# Side-chain changes in a nanobody against a phage tail assembly chaperone

The starting design is a 116-residue nanobody (VHH) that sits against a largely helical surface of its target, a phage tail assembly chaperone, using both its loops and its framework. All structures here are predictions, and every outcome is computed from them rather than measured.

Target sequence: MSLSKDQIFAAEDTGLLKVHVPEWNGDVYIRVMSVGERDAYENEWQRKKDTGVDDFRTKFLVRCLVDENGVRLFDNGDVAKLATKSARVMNRLWMAAMEHNSLSDTSIEELAKNSDPGPQAGHS

Starting nanobody: QLQLVESGGGLVQAGGSLRLSCTASGSTFIMGWFRQGPGKEREFVAYILVDTGATYYADSVKGRFTISRDNAKNTLYLQMNSLKSEDTAVYYCAAISRSRPSAFVWGKGTRVTVSS

Structure prediction before any mutation:
Amino acid sequence: MSLSKDQIFAAEDTGLLKVHVPEWNGDVYIRVMSVGERDAYENEWQRKKDTGVDDFRTKFLVRCLVDENGVRLFDNGDVAKLATKSARVMNRLWMAAMEHNSLSDTSIEELAKNSDPGPQAGHS
Amino acid sequence: QLQLVESGGGLVQAGGSLRLSCTASGSTFIMGWFRQGPGKEREFVAYILVDTGATYYADSVKGRFTISRDNAKNTLYLQMNSLKSEDTAVYYCAAISRSRPSAFVWGKGTRVTVSS
């Protein structure tokens, strides 16, 4: 049975990842960016050409860190202040955020990769 | 499409060493290693920034594992020394391409078993 337009828009297709941060004595939550938000992030990346490494962890995290209700904690103006936080904690959060967002893309790529491999040219 | 091919996994006794390799078929921004032990979630091991060579390690492997890269061969290495039974896992090569910085591309993995 094929999905309707309204069914697609109504469906919940992502969830929050809860991450405990002992160094901050609390929890944060990571959301999955929408395809539009991810495209916007990647377009900003491409426009900056030679600064791909500058603040790359915090630039990604301000888009993904949310409260328990899924409301963003930070905006792009917070990148510089977040960049003052410990590299150990920020790296751990960035890796969790990348994996939580990457599983959506990896699932599509894995399905394509695991589809019918096609005939091998095994003899001439 | 960026592809990653790992090798070098195997059976080794505790205290021993192994070197894993991963060759990438395209341009990368970040390359790294993750692992998944029996009954555990996948966890970060180490990564390297391709342009600067800067490296980052999980606390559990710091001082024992060394990540490195051969730019000419587009090959990532993980030198694993002083191996422990806790290091038993499938090790996955992972990379971020310059064109899609918001997603990892994953290899198939290589199994490392550390026996006591």

Numbering is sequential along each chain and follows no antibody scheme. The binder's F29, I30, L49 and I96 cover a hydrophobic patch made of the target's W45, V53, F56, W94 and M98. Binder residues F34, F44, Y47 and F104 gather around the target's M95, while the binder's S102, in CDR3, hydrogen bonds to the target's R38 and E42.

All changes are in the binder. Each mutant is made from, and compared with, the parent sequence, meaning the best design up to that point.

## F29→Y + S99→H + S102→Y

In the parent sequence, F29 rests on the target's W45, V53 and F56, and S99 only grazes its Q46. The binder's S102 lies against the target's Y41 while hydrogen bonding to R38 and E42.

The mutant ranks lower and is set aside. It cannot be placed reliably on the target, so its contacts are unknown. Each new side chain is larger than the old one, which suggests crowding, but no single change can be blamed.

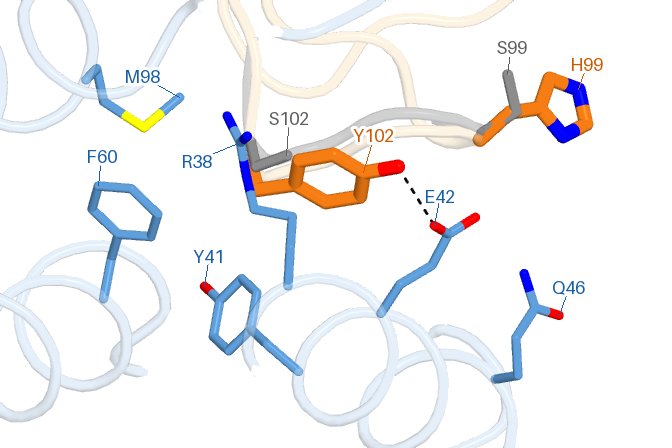
S102→Y and S99→H near target R38, Y41, E42 and Q46, with old side chains in gray, new ones in orange and target residues in blue. Each close-up shows one of several predicted models, with close polar atoms joined by dashes; the text follows the consensus of the predictions, so the two can differ.

## F29→N

A small amide replaces the CDR1 phenyl ring that touches the target's W45, V53 and F56. The modelled interface deteriorates, and F29 stays. No dependable pose emerges, probably because asparagine is too short and polar to cover these hydrophobic side chains.

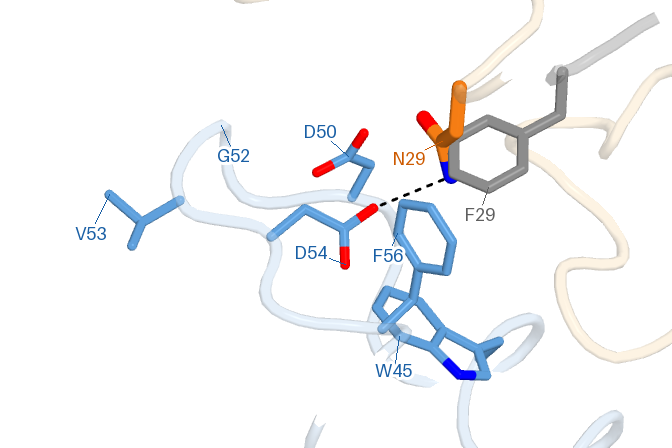
F29→N beside target W45, V53 and F56.

## R98→K

R98 only brushes the target's W45 and Q46, and lysine preserves its positive charge. The ranking is essentially unchanged, so the parent sequence keeps arginine. K98 makes a backbone hydrogen bond with the target's W45, but in this setting the two long, basic side chains appear interchangeable.

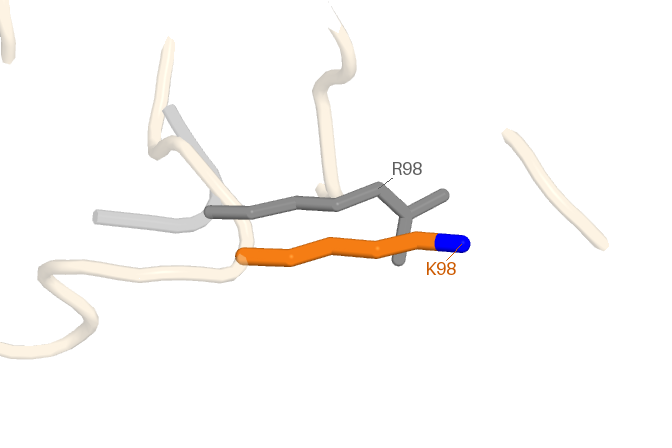
R98→K, with no target residue near enough to be drawn.

## F29→Y

This change adds a hydroxyl to the ring lying on the target's W45, V53 and F56. The mutant ranks lower, with no trustworthy placement, and is dropped. The hydroxyl may lack room or a hydrogen-bonding partner. Together with the asparagine result, this suggests that the site prefers a wholly nonpolar side chain.

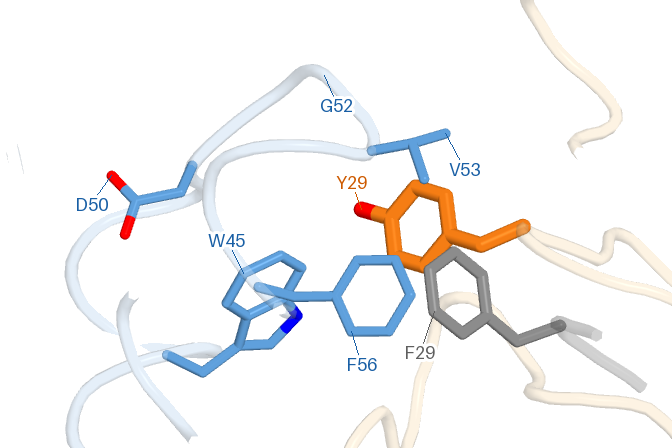
F29→Y with target W45, G52, V53 and F56.

## R100→Y

R100 forms a salt bridge with the target's D105 but also sits near the like-charged R38. With neutral tyrosine in its place, the mutant ranks about level with the parent sequence, which is retained.

The binder shifts, and Y100 finds no consistent partner on the target. Removing the charge gives up an attraction and relieves a repulsion, and the effects may roughly cancel.

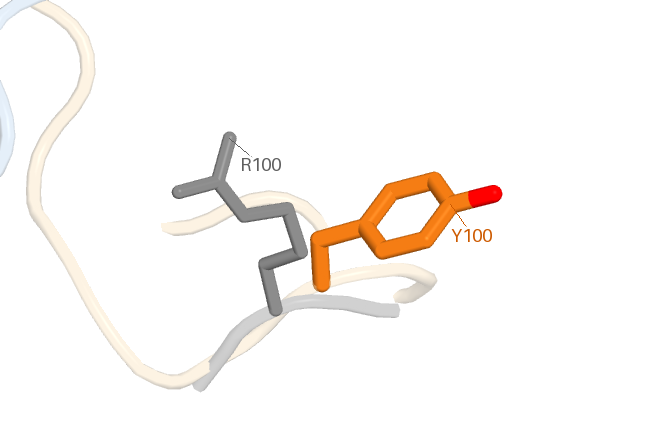
R100→Y, with the old binder laid onto the new pose and no target residue within drawing range.

## L49→W

L49 leans on the target's F56, and tryptophan puts a much larger ring system in its place. The modelled interface deteriorates, so leucine remains. The prediction settles on no clear pose. Although aromatic rings often pack well together, a rigid indole may be too bulky for the space beside F56.

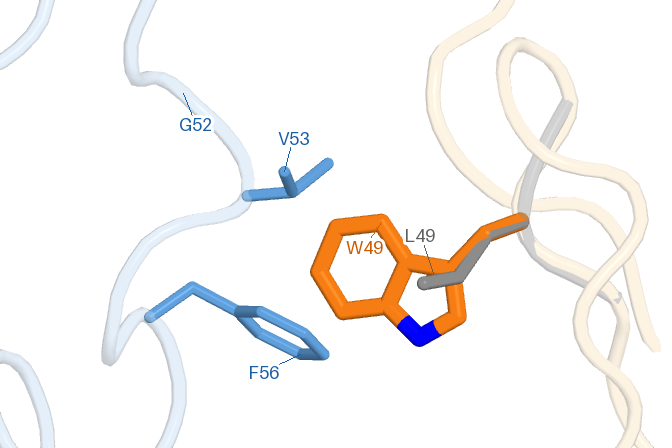
L49→W laid onto the earlier design's pose, near target G52, V53 and F56.

## Y47→N

The framework residue Y47 hydrogen bonds to the target's N91 and lies against N91, W94 and M95. With asparagine here, the mutant ranks higher and becomes the parent sequence.

N47 keeps the hydrogen bond to N91 and the contact with M95, but no longer reaches W94. The binder repositions: its S99 gains a backbone hydrogen bond with the target's Q46, and its F104 and W106 meet the target's E99. A shorter side chain that still satisfies N91 plausibly lets the rest of the binder settle more closely.

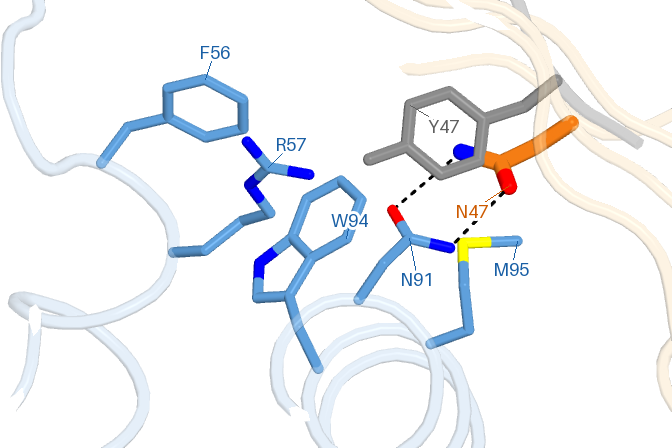
Y47→N among target N91, W94 and M95.

## N47→V

Valine is close in size to N47, which hydrogen bonds to the target's N91 and touches M95, but it is nonpolar and branches next to the backbone. The mutant ranks far lower, and N47 is kept.

There is no reliable pose to inspect. Tyrosine and asparagine both bond to N91, whereas the valine side chain cannot, so small size seems useful here only when a polar group comes with it.

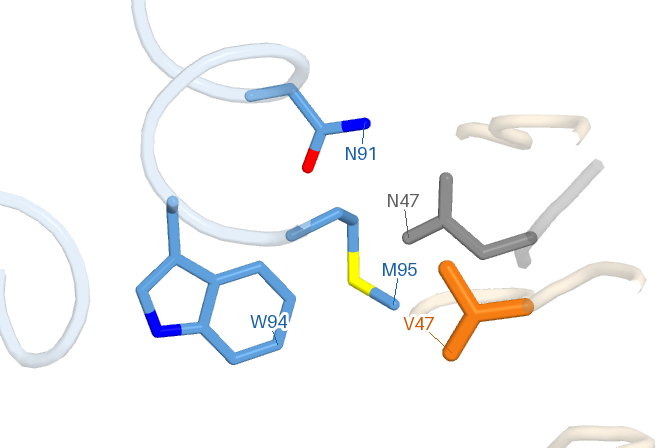
N47→V facing target N91, W94 and M95.

## I30→V

I30 contacts the target's F56 and W94, and valine shortens it by one carbon. The modelled interface improves, and V30 is carried forward. It stays against W94 while losing touch with F56. The contacts alone do not explain the gain, though the smaller side chain may fit more easily.

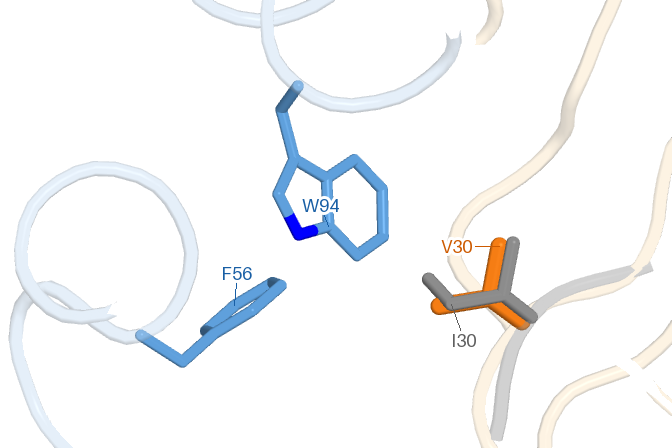
I30→V next to target F56 and W94.

## S102→K

The binder's S102 nestles against the target's R38, Y41 and E42, hydrogen bonding to the charged pair, with a backbone hydrogen bond to R38 as well. Changing it to lysine gives a mutant that ranks lower, so serine stays.

K102 keeps only the backbone bond and some packing against E42. The pose moves, costing binder R98 a backbone hydrogen bond with target W45 and binder W106 a contact with target T106. Lysine forms no salt bridge with E42, and is probably too long for the site and poorly suited to the nearby positive R38.

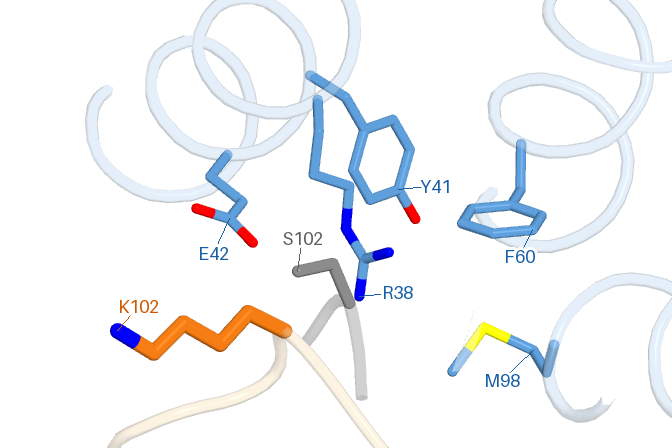
S102→K near target R38, Y41 and E42.

## V30→N + L49→V + S102→E

V30 touches the target's W94, L49 touches its F56, and the binder's S102 bonds to its R38 and E42. With an amide, a shorter aliphatic group and an acid in their respective places, the modelled interface deteriorates sharply. None of the changes is kept.

The mutant has no credible placement. Polarity beside W94, reduced reach toward F56 and a negative charge near E42 could each contribute, but their effects cannot be separated.

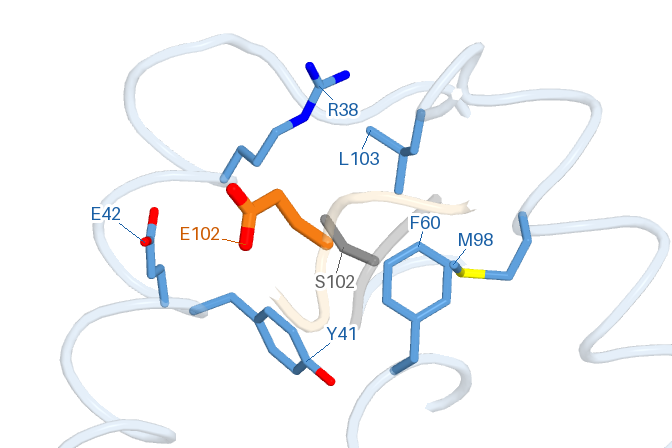
S102→E with target R38, Y41, E42 and F60.

## S102→Y

Tyrosine, now the only change, replaces the serine held by the target's R38, Y41 and E42, putting a hydroxyl at the end of a large ring. This mutant ranks far below the parent sequence and is discarded.

Y102 retains the backbone bond to R38 and lies against the target's Y41, W45 and F56, but serine's other hydrogen bonds vanish. As the binder moves, its R98 and F104 lose backbone hydrogen bonds with the target's W45 and S102, respectively, and its W106 leaves target T106. The new aromatic packing apparently cannot make up for displacing a compact polar network.

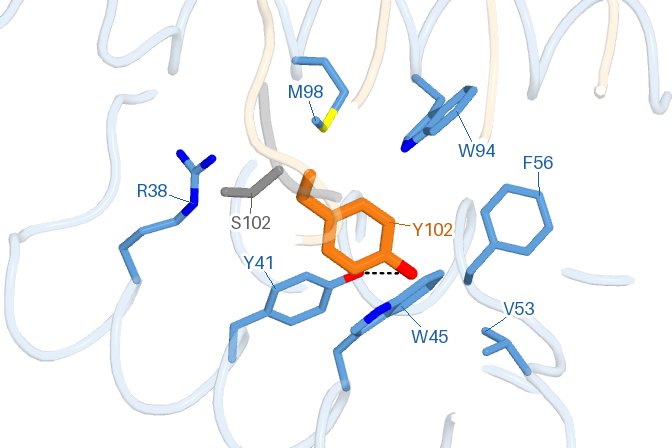
S102→Y among target R38, Y41, W45 and F56.

## L49→Q + I96→W + A103→S

L49 rests on the target's F56, I96 on its W94 and M98, and A103 makes only glancing contact with the target's R38, M98 and S102. The modelled interface improves, and all three changes enter the parent sequence.

Q49 hydrogen bonds to the target's R57 and S103 to its R38, while W96 spans the target's W45, V53, F56 and W94. In the adjusted pose, binder V30 reaches F56 and binder R98 lies against W45 and V53. In exchange, binder F29 leaves W45, binder Y56 loses a hydrogen bond to R57, and binder F104 leaves target E99.

The indole plausibly fills the hydrophobic patch while the new polar groups engage the arginines around it, although this mutant alone cannot apportion the credit.

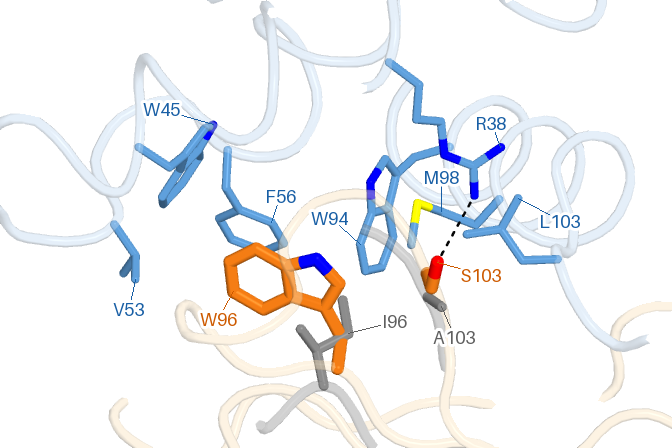
I96→W and A103→S with target R38, W45, V53, F56 and W94.

## F104→W

F104 sits on the target's W94, M95 and M98, all on one helix. Enlarging its ring to tryptophan makes the modelled interface deteriorate severely, and phenylalanine is retained. No convincing pose is found. The space along this helix may accommodate a phenyl ring closely enough that an indole cannot fit.

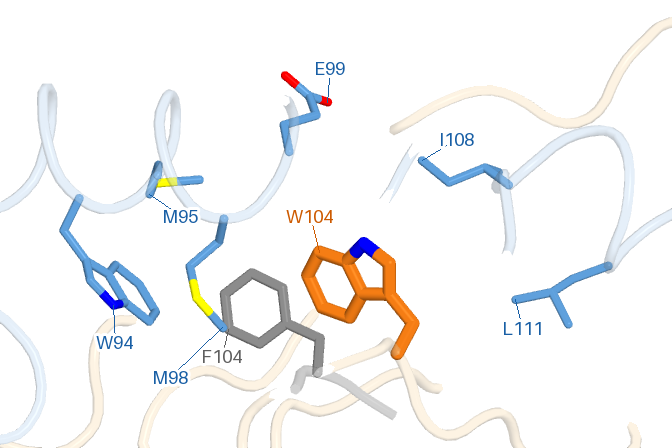
F104→W beside target W94, M95, M98 and E99.

## F104→G

Glycine removes the side chain that covers the target's W94, M95 and M98. The mutant ranks much lower, leaving the parent sequence unchanged.

G104 merely skims the target's L103, S104 and D105. The binder slides so that its W96 gains target M95 but loses W45 and V53, and its Y56 parts from target R88. With both a larger and a smaller residue faring poorly, F104 looks like a size-matched anchor that also keeps its neighbours in place. Glycine's flexibility may add to the loss.

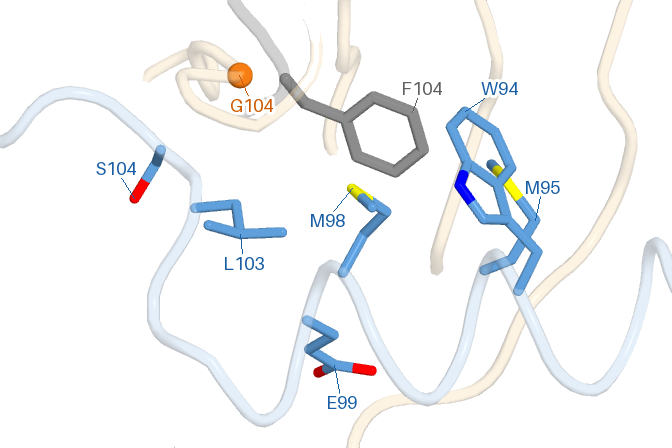
F104→G near target W94, M95, M98, L103 and S104.

## W96→I

W96 spreads over the target's W45, V53, F56 and W94. This change restores the starting isoleucine while leaving Q49 and S103 in place. The mutant falls far down the ranking and has no well-defined pose, so W96 stays.

This isolates the tryptophan as important to the earlier triple change. Isoleucine was tolerated alongside L49 and A103, so one possibility is that the larger ring is needed to cover F56 once L49 no longer does. The separate value of Q49 and S103 remains unknown.

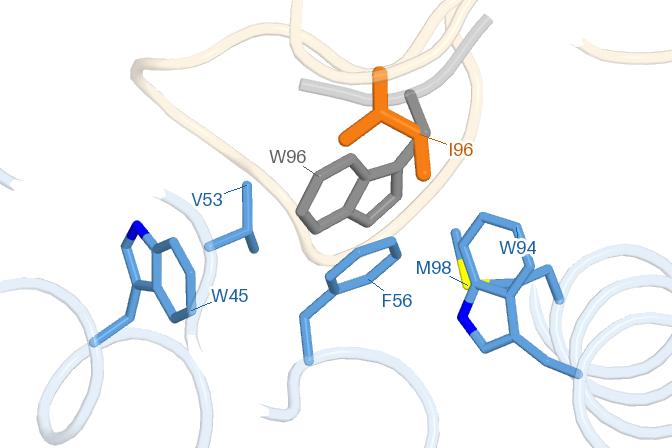
W96→I against target W45, V53, F56 and W94.

## The final design: I30→V + Y47→N + L49→Q + I96→W + A103→S

The best design overall carries these five changes and ranks far higher than the starting nanobody. Its interface is predicted with moderate confidence, and whether it really binds is unknown.

Final sequence: QLQLVESGGGLVQAGGSLRLSCTASGSTFVMGWFRQGPGKEREFVANIQVDTGATYYADSVKGRFTISRDNAKNTLYLQMNSLKSEDTAVYYCAAWSRSRPSSFVWGKGTRVTVSS

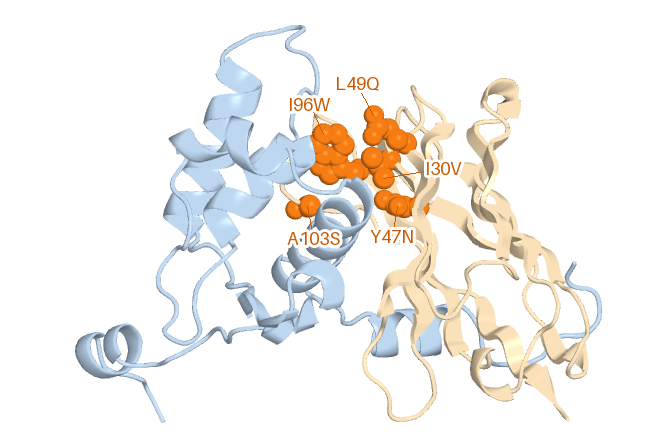
The whole final complex, with the target in pale blue, the binder in pale orange and side chains that differ from the start as orange spheres.

## What this target wants from a binder

The predictions favor a hydrophobic centre built from closely sized side chains. Tryptophan at binder position 96 spans the target's W45, V53, F56 and W94, supported by phenylalanine at 29 and a small aliphatic valine at 30. Phenylalanine at 104 covers the target's W94, M95 and M98, with binder F34 and F44 also meeting M95.

Around that centre, they favor neutral hydrogen-bonding groups, especially serine at binder position 102 for the target's R38 and E42, and asparagine at 47 for its N91. Binder Q49 and S103 fit the same pattern, though they were only introduced alongside W96. The changes tried at binder positions 98 and 100 make little difference in the starting design.

The models argue against polar groups at binder position 29, valine at 47, tryptophan at 49, and long or bulky residues at 102. They also disfavor enlarging or removing the ring at 104, or returning to isoleucine at 96 once Q49 and S103 are present.